# Nanobody designs against a DUF3006 domain-containing protein from Alkalicoccobacillus

Target sequence: MKKAVLDRFEDHDLAVLLIGENEKEYNVSRSILPKEVKEGSHLFVKLENDIVHSVTLDEEATKATENRIHNKMDKLREMKKMKRRSK

Starting nanobody, numbered sequentially along the chain, as is the target: QVQLQESGGGLVQAGGSLRLSCAASGTTLEILIVGWYRQAPGKERELVASIFPDGNAKYADSVKGRFTISRDNAKNTVYLQMNSLKPEDTAVYYCAVGQSPSYRSERYYPYWGQGTQVTVSS

Modelled complex:
């Protein structure tokens, strides 16, 4: 299994995956993707002879990314509240 | 192991028709981009038709309206129906499969058939 990221959805029921450290692009059928995927989802792929045969969601890596974004937004909200307290 | 076998080539008079078949084993054509390429003597291979997982097709301008690509998922086979054949359609025809974003470039297809000869006499 190799690590991948869902980069974007394309026409013809395709999704573009970035696979491996070189982030090589592969057009896979949407039908082999887990239902809950979105752009930026972290994935595990079975890649053999330059063809992706199966895809699963890397839930731990996807949650870690979401938590970093959430924590950044919380810090921005706290900074705005502090500015409003002037007086 | 992925294998592709073309069939259906032969000799035909101009204006005639042929149907090429590309049968696959070791993979499922429904989830792949499948292309038909042809190579005439002394020329580079050119993409003739493509079929995508959603069933949509694209064609080279030189064959548009005359050729039809289709897929039978139950038989794991892709077809190229060639109508109104011209002598300039004479070539070896190859099927190829892959998942490359550059589906028009032959270098991005890891699997190819052996080819089937189509000869159109005037």
């Amino acid at each position: 299994m190799k690590k991948a990221v869902l980069d974007r959805f394309e026409d013809h029921d395709l999704a573009v995956l970035l696979i491996g450290e070189n982030e090589k692009e592969y057009n896979v059928s949407r039908s082999i993707l887990p239902k809950e995927v979105k752009e930026g989802s972290h994935l595990f792929v079975k890649l053999e002879n330059d063809i992706v045969h199966s895809v699963t969601l890397d839930e731990e890596a996807t949650k870690a990314t979401e938590n970093r974004i959430h924590n950044k937004m919380d810090k921005l909200r706290e900074m705005k509240k502090m500015k409003r307290r002037s007086k | 192991q992925v294998q592709l076998q073309e069939s259906g080539g032969g000799l035909v008079q101009a204006g005639g028709s042929l149907r090429l078949s590309c049968a696959a084993s070791g993979t499922t054509l429904e989830i792949l981009i499948v292309g038909w390429y042809r190579q005439a003597p002394g020329k580079e291979r050119e993409l003739v038709a493509s079929i995508f997982p959603d069933g949509n097709a694209k064609y080279a301008d030189s064959v548009k309206g005359r050729f039809t690509i289709s897929r039978d998922n139950a038989k794991n086979t892709v077809y190229l129906q060639m109508n109104s054949l011209k002598p300039e359609d004479t070539a070896v025809y190859y099927c190829a499969v892959g998942q490359s974003p550059s589906y028009r470039s032959e270098r991005y297809y890891p699997y190819w058939g052996q080819g089937t000869q189509v000869t159109v006499s005037s």

All structures and binding outcomes here are predictions from a modeled interface, not measurements.

## CDR3 and the target strands

Under Q99R, predicted affinity for the target went down relative to the parent sequence (the best design so far, initially the starting nanobody). Gln99 in CDR3 had paired its backbone with target Asn27, hydrogen-bonded to the backbone of target Val52, and lain against both residues and Ile51. With arginine, the binder could not be placed reliably. A longer, charged side chain probably suited this partly nonpolar site poorly.

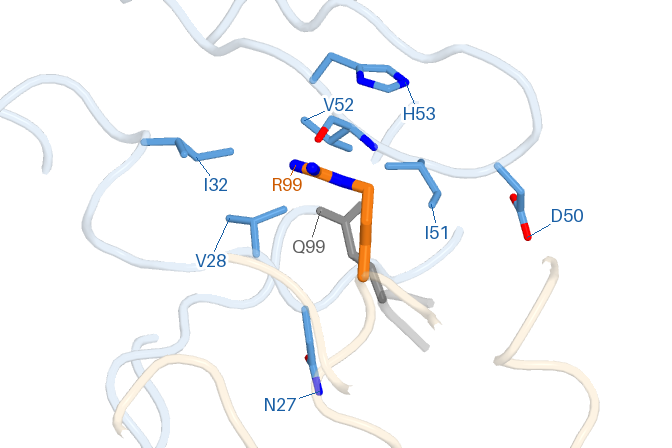
Q99R laid onto the parent's pose near target Asn27, Ile51 and Val52, with the old side chain gray, the new one orange and target residues blue. These views use one predicted model apiece and draw its polar contacts as dashes; the text goes by what most predictions agree on, which may be fewer bonds.

## Contacts around target His12, Ile51 and Asn27

The predicted effect of L32M+D54R on binding, judged against the parent sequence, was a reduction. Leu32 in CDR1 had made a hydrophobic contact with target Ile51, and Asp54 in CDR2 had hydrogen-bonded to target His12. The new complex was too uncertain to yield contacts. Arginine could hardly replace aspartate as a hydrogen-bond acceptor, although the more flexible methionine may also have contributed.

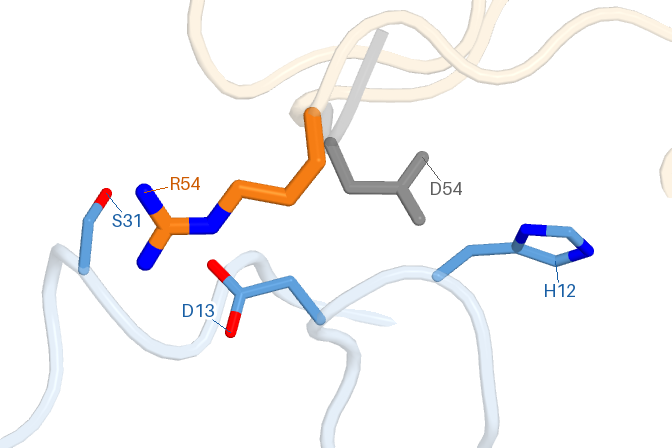
D54R laid onto the parent's pose, with target His12, Asp13 and Ser31.

F52L+S100E rendered the binder less potent in the prediction. Phe52 in CDR2 had rested against target His12, while Ser100 in CDR3 only grazed target Asn27. No dependable binding geometry emerged. Either the loss of an aromatic partner for the histidine or a new carboxylate beside Gln99 could have been responsible.

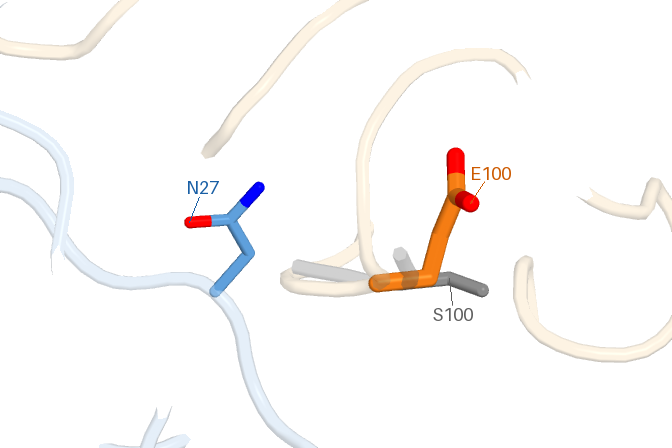
S100E beside target Asn27.

## The end of CDR3 and the Asn49–Asp50 loop

The modeled complex suggested that P110I left binding essentially unchanged. Pro110 in CDR3 had contacted target Asp50 and Ile51, whereas isoleucine kept only Asp50. Elsewhere, the backbone of binder Ser100 gained a hydrogen bond to target Asn27. The proline ring appeared dispensable in this background, and the change was not kept.

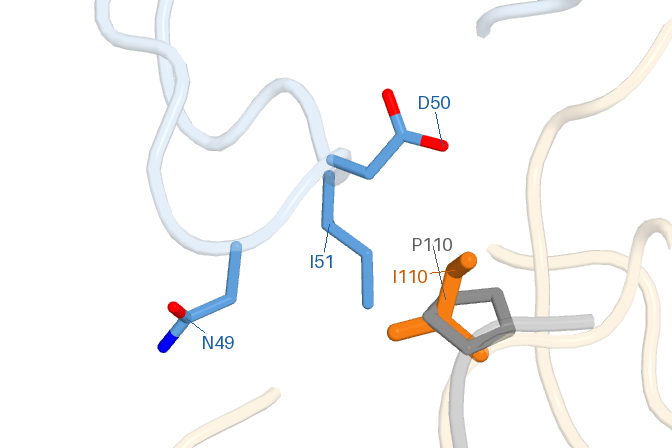
P110I with target Asn49, Asp50 and Ile51.

Under I31F+Y111G, predicted affinity held steady. In CDR1, Phe31 kept the isoleucine's contacts with target Ser29 and Ile32 and also reached Ser31, while binder Phe52 gained target Leu14. In CDR3, glycine gave up Tyr111's hydrogen bond to target Asn49 and its packing against Asn49 and Ile51. Gains and losses may have cancelled, or neither may have mattered much. The parent sequence remained in place.

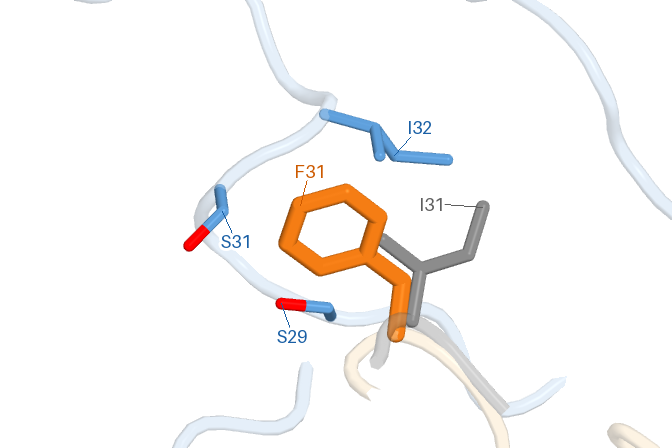
I31F with target Ser29, Ser31 and Ile32.

The computed effect of K58I+Y111N on binding was neutral. Lys58 in CDR2 had only brushed target His12, and isoleucine made no lasting contact. Asn111 replaced the tyrosine's interactions with a hydrogen bond to the backbone of target Asn49. Binder Asp54 gained contact with target Asp13, and the Ser100 backbone again bonded to target Asn27. The aromatic ring at 111 thus seemed replaceable, though neither change was retained.

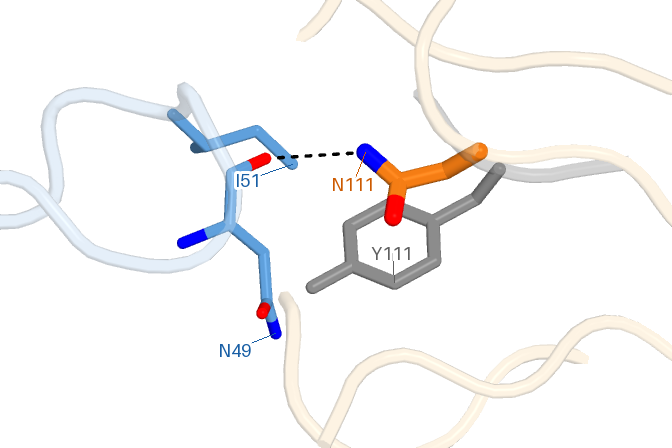
Y111N with target Asn49 and Ile51.

## CDR1 and CDR3 around target Asn27 and Ser29

S100T rendered the binder more potent in the prediction, and this design became the parent sequence. Where serine had made only marginal contact, Thr100 hydrogen-bonded to target Asn27 through its backbone. Binder Asp54 gained target Asp13, while Pro101 lost its packing with target Glu25, Pro110 its contact with Ile51, and Tyr111 its hydrogen bond to Asn49. The same backbone bond had already appeared in neutral designs, so the contacts alone did not explain the gain. Threonine may have altered the loop's preferred shape.

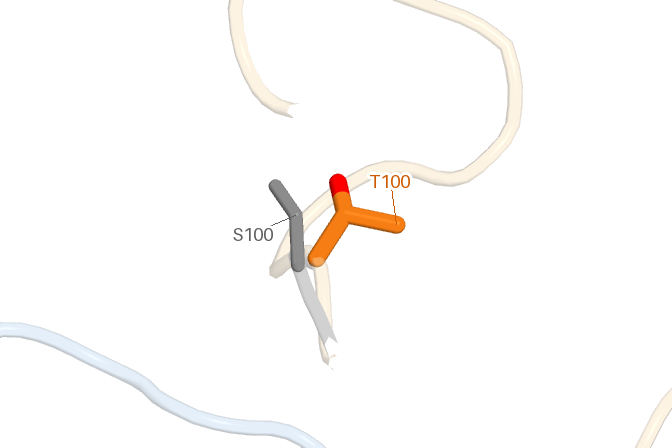
S100T, with no target residue close enough to be drawn.

The modeled complex suggested that I31S+I33N greatly loosened binding. In this parent sequence, both CDR1 isoleucines touched the target only lightly: Ile31 at Ser29, Ile32, Val52 and His53, and Ile33 at Leu14 and Asn27. With polar replacements, the binder's position became uncertain. The isoleucines may have supported the loop or excluded water in ways that their sparse contacts understated.

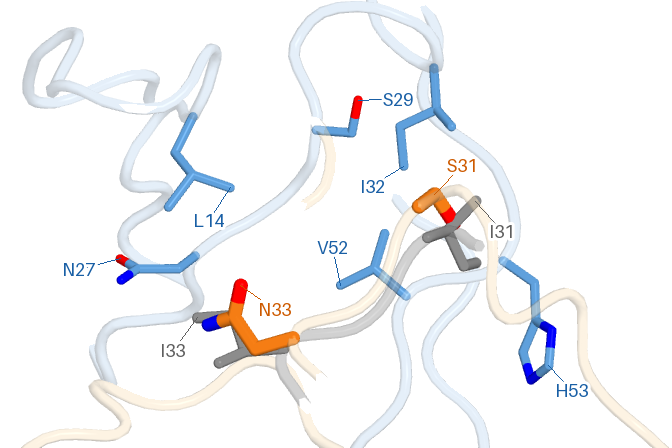
I31S+I33N among target Leu14, Asn27, Ser29, Ile32, Val52 and His53.

Under L32E+P101N, predicted affinity fell sharply. Binder Leu32 had lain against target Ile51, and Pro101 in CDR3 had skimmed target Glu25 and Asn27. The variant had no trustworthy docked arrangement. A carboxylate facing an isoleucine would be costly to strip of water, and removing the proline could have relaxed CDR3. The two effects were not separable.

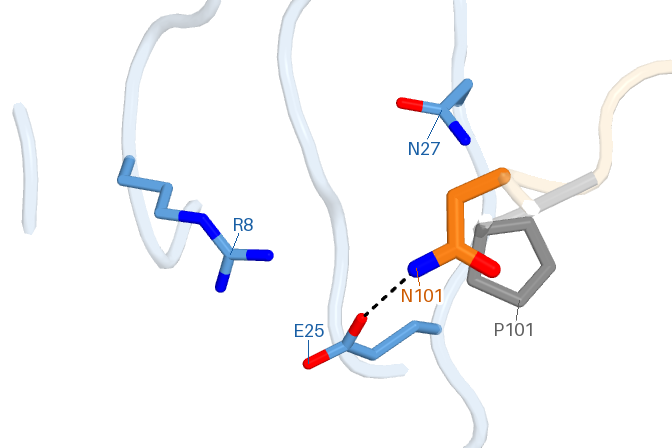
P101N with target Arg8, Glu25 and Asn27.

The predicted effect of I31T+P101V on binding was a large reduction. Threonine kept the branching of binder Ile31 but brought a hydroxyl near target Ile32 and Val52. Valine kept position 101 nonpolar without proline's restraint on the backbone. Both original residues had made only light contacts, yet the variant could not be positioned with confidence, suggesting that polarity at 31, flexibility at 101, or both were unfavorable.

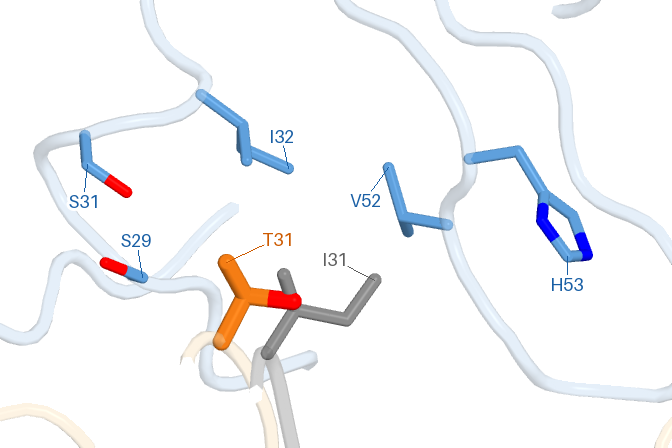
I31T with target Ser29, Ser31, Ile32, Val52 and His53.

## CDR2 near target His12 and Asp13

K58Q rendered the binder less potent in the prediction. Glutamine, like lysine, made only glancing contact with target His12, but binder Asp54 lost its contact with target Asp13. The positive charge might have helped near this acidic residue. However, uncharged Ile58 had been tolerated alongside Y111N in the starting background, so the cause remained unclear.

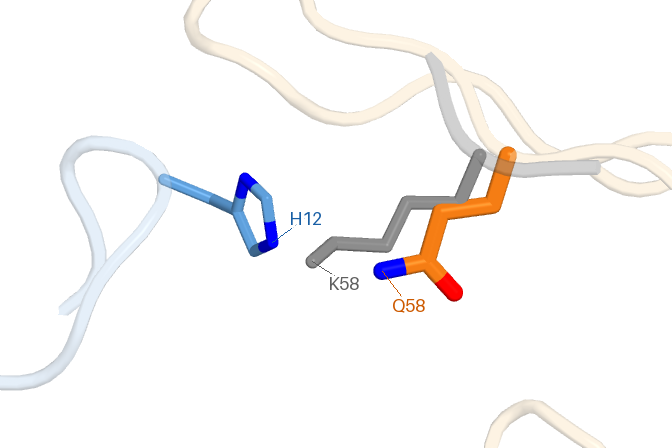
K58Q beside target His12.

## CDR1, CDR2 and CDR3 along the target strands

The modeled complex suggested that T27Q+I31L loosened binding. Thr27 in CDR1 had lightly touched target Ile51 and His53, and glutamine settled against Ile51. Leu31 exchanged the isoleucine's several faint contacts for a firmer one with target Ser29. These closer contacts did not account for the decline. Leucine's different branching may have fitted less well, but it was not tested alone.

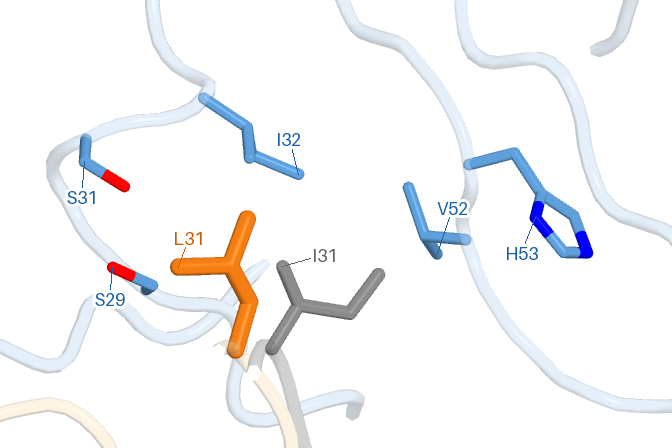
I31L with target Ser29, Ser31, Ile32, Val52 and His53.

Under P53L+P101H, predicted affinity dropped steeply. Pro53 in CDR2 had sat against target Leu14 and Ser29, and binder Pro101 had lain at the edge of target Glu25 and Asn27. The model gave no convincing placement once both were replaced by larger, less constrained residues. All three designs lacking Pro101 fared very poorly, hinting at a structural role, although each carried a second change.

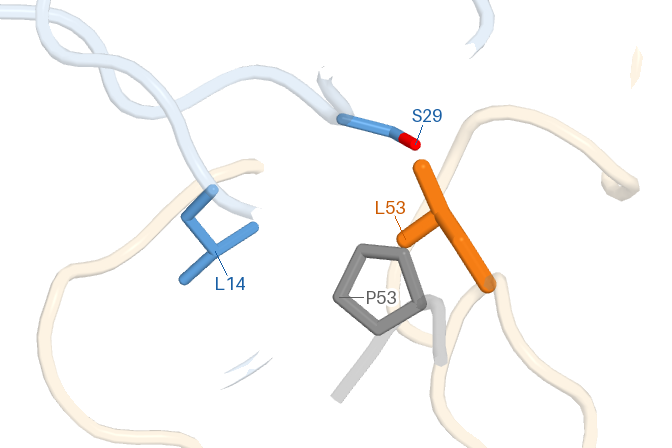
P53L with target Leu14 and Ser29.

The predicted effect of E30R+T100G on binding was a large improvement, and both changes entered the parent sequence. Glu30 in CDR1 had no persistent target contact, whereas arginine hydrogen-bonded to target Ser31. Gly100 kept the backbone bond to target Asn27. Binder Pro110 regained target Ile51 and Tyr111 its hydrogen bond to Asn49, while Asp54 lost Asp13. Arginine's reach and glycine's conformational freedom were both plausible contributors, and the design did not distinguish them.

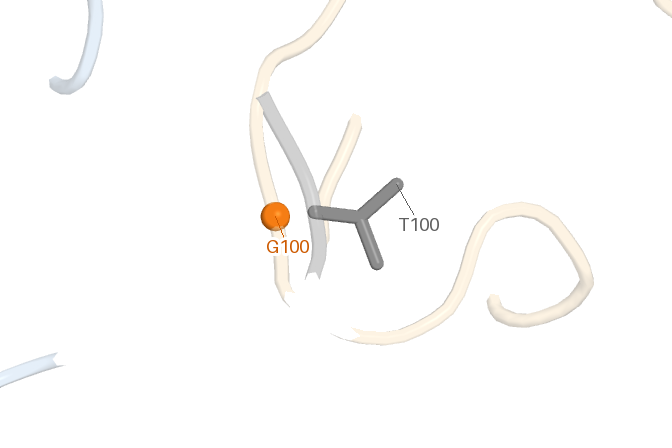
T100G, with no target residue near enough to be shown.

I33H rendered the binder far less potent in the prediction. Ile33 in CDR1 had only grazed target Asn27, and histidine made no stable contact. The effects spread further: binder Ile31 lost target Ser29, Gln99 lost its packing against target Asn27, and Gly100 lost its backbone bond to that residue. This single change suggested that Ile33 helped seat CDR1 and CDR3, a role that a polar ring could not fill.

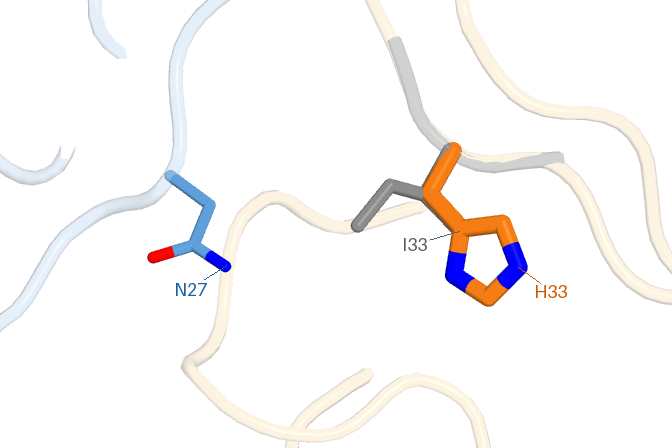
I33H beside target Asn27.

The modeled complex suggested that I31F+G100S greatly loosened binding. Phe31 again added target Ser31 to the contacts with Ser29 and Ile32, Ser100 kept the backbone bond to target Asn27, and binder Pro101 gained target Glu25. These contacts did not explain the loss. Phe31 had been tolerated earlier alongside Y111G, which cast suspicion on the serine, though the ring might have fitted differently beside binder Arg30.

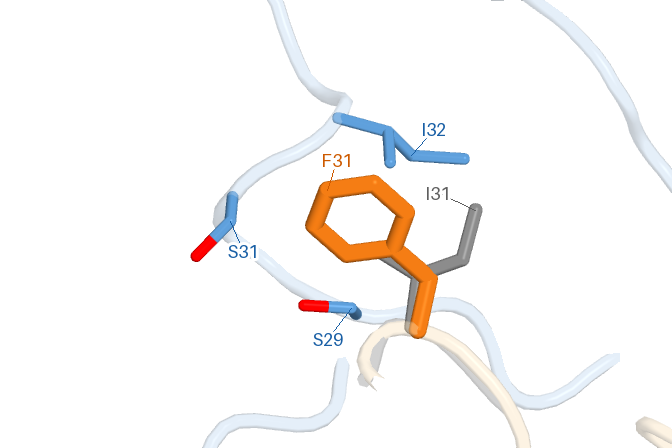
I31F with target Ser29, Ser31 and Ile32.

## Both ends of CDR3 and the Ser31–Ile32 helix

Under G100S+P110L, predicted affinity went down markedly. Ser100 retained only faint contact with target Asn27 in place of the backbone bond, and Leu110 kept target Asp50 but lost Ile51. Binder Ile31 lost target Ile32 and Tyr111 its hydrogen bond to Asn49, although Pro101 gained Glu25. Because the similar P110I had been neutral, and both designs restoring serine fared very poorly, Gly100 probably mattered in this background.

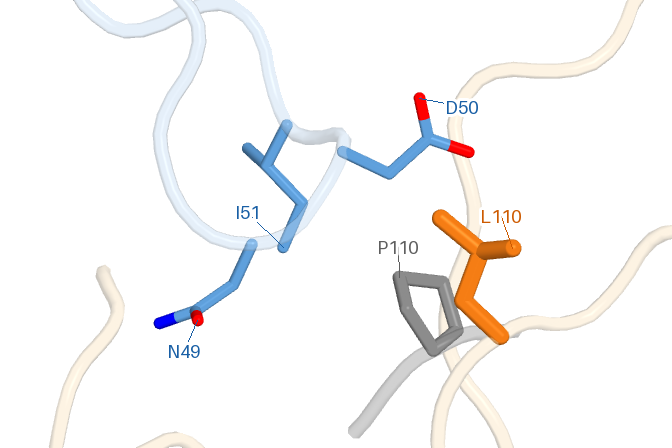
P110L with target Asn49, Asp50 and Ile51.

The predicted effect of I31V+S102D on binding was an improvement, and both changes were kept. Val31 preserved the contacts with target Ser29 and Ile32 using a smaller side chain that was still branched and nonpolar. Neither serine nor aspartate at CDR3 position 102 made sustained contact with the target. The contacts therefore left the gain unexplained, and it could not be assigned to either change.

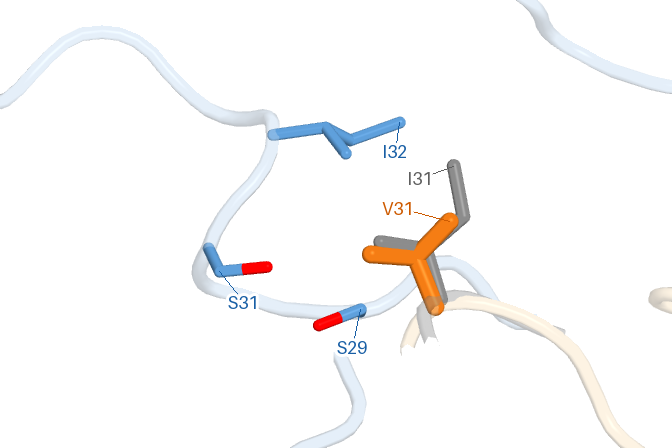
I31V with target Ser29, Ser31 and Ile32.

## The interface as a whole

The best design carried E30R+I31V+S100G+S102D relative to the starting nanobody. It was predicted to bind far better than the start, with a confidently modeled interface.

Best sequence: QVQLQESGGGLVQAGGSLRLSCAASGTTLRVLIVGWYRQAPGKERELVASIFPDGNAKYADSVKGRFTISRDNAKNTVYLQMNSLKPEDTAVYYCAVGQGPDYRSERYYPYWGQGTQVTVSS

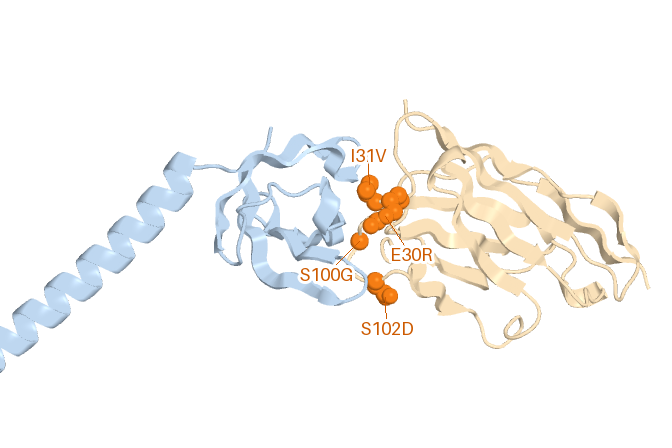
The whole final complex, with the target pale blue, the binder pale orange and side chains differing from the start as orange spheres.

The predictions favored a CDR3 that met target Asn27 through its backbone. Gln99 paired with that residue, contacted target Ile51 and used its neutral amide to bond to the backbone of target Val52. Glycine was the apparent preference at binder position 100, followed by Pro101 against target Glu25. Pro110 and Tyr111 covered the target stretch from Asn49 to Ile51 but had tolerated replacement in the starting background.

In CDR1, the predictions favored nonpolar side chains: a compact valine at 31 against target Ser29 and Ile32, leucine at 32 against target Ile51, and isoleucine at 33 as likely support. Arg30 arrived with the large gain, but its bond to target Ser31 was not among the final contacts. In CDR2, the favored designs surrounded target His12 with aromatic Phe52, hydrogen-bonding Asp54 and polar Asn56, and set Pro53 against target Leu14 and Ser29.

Single changes argued against arginine at binder position 99, histidine at 33 and glutamine at 58. Paired changes argued less directly against polar residues at 31 or 32, arginine at 54, a return to serine at 100, and the loss of Phe52, Pro53 or Pro101. Overall, the predictions favored preserving loop shape and close chemical fit, and added contacts alone were a poor guide to improvement.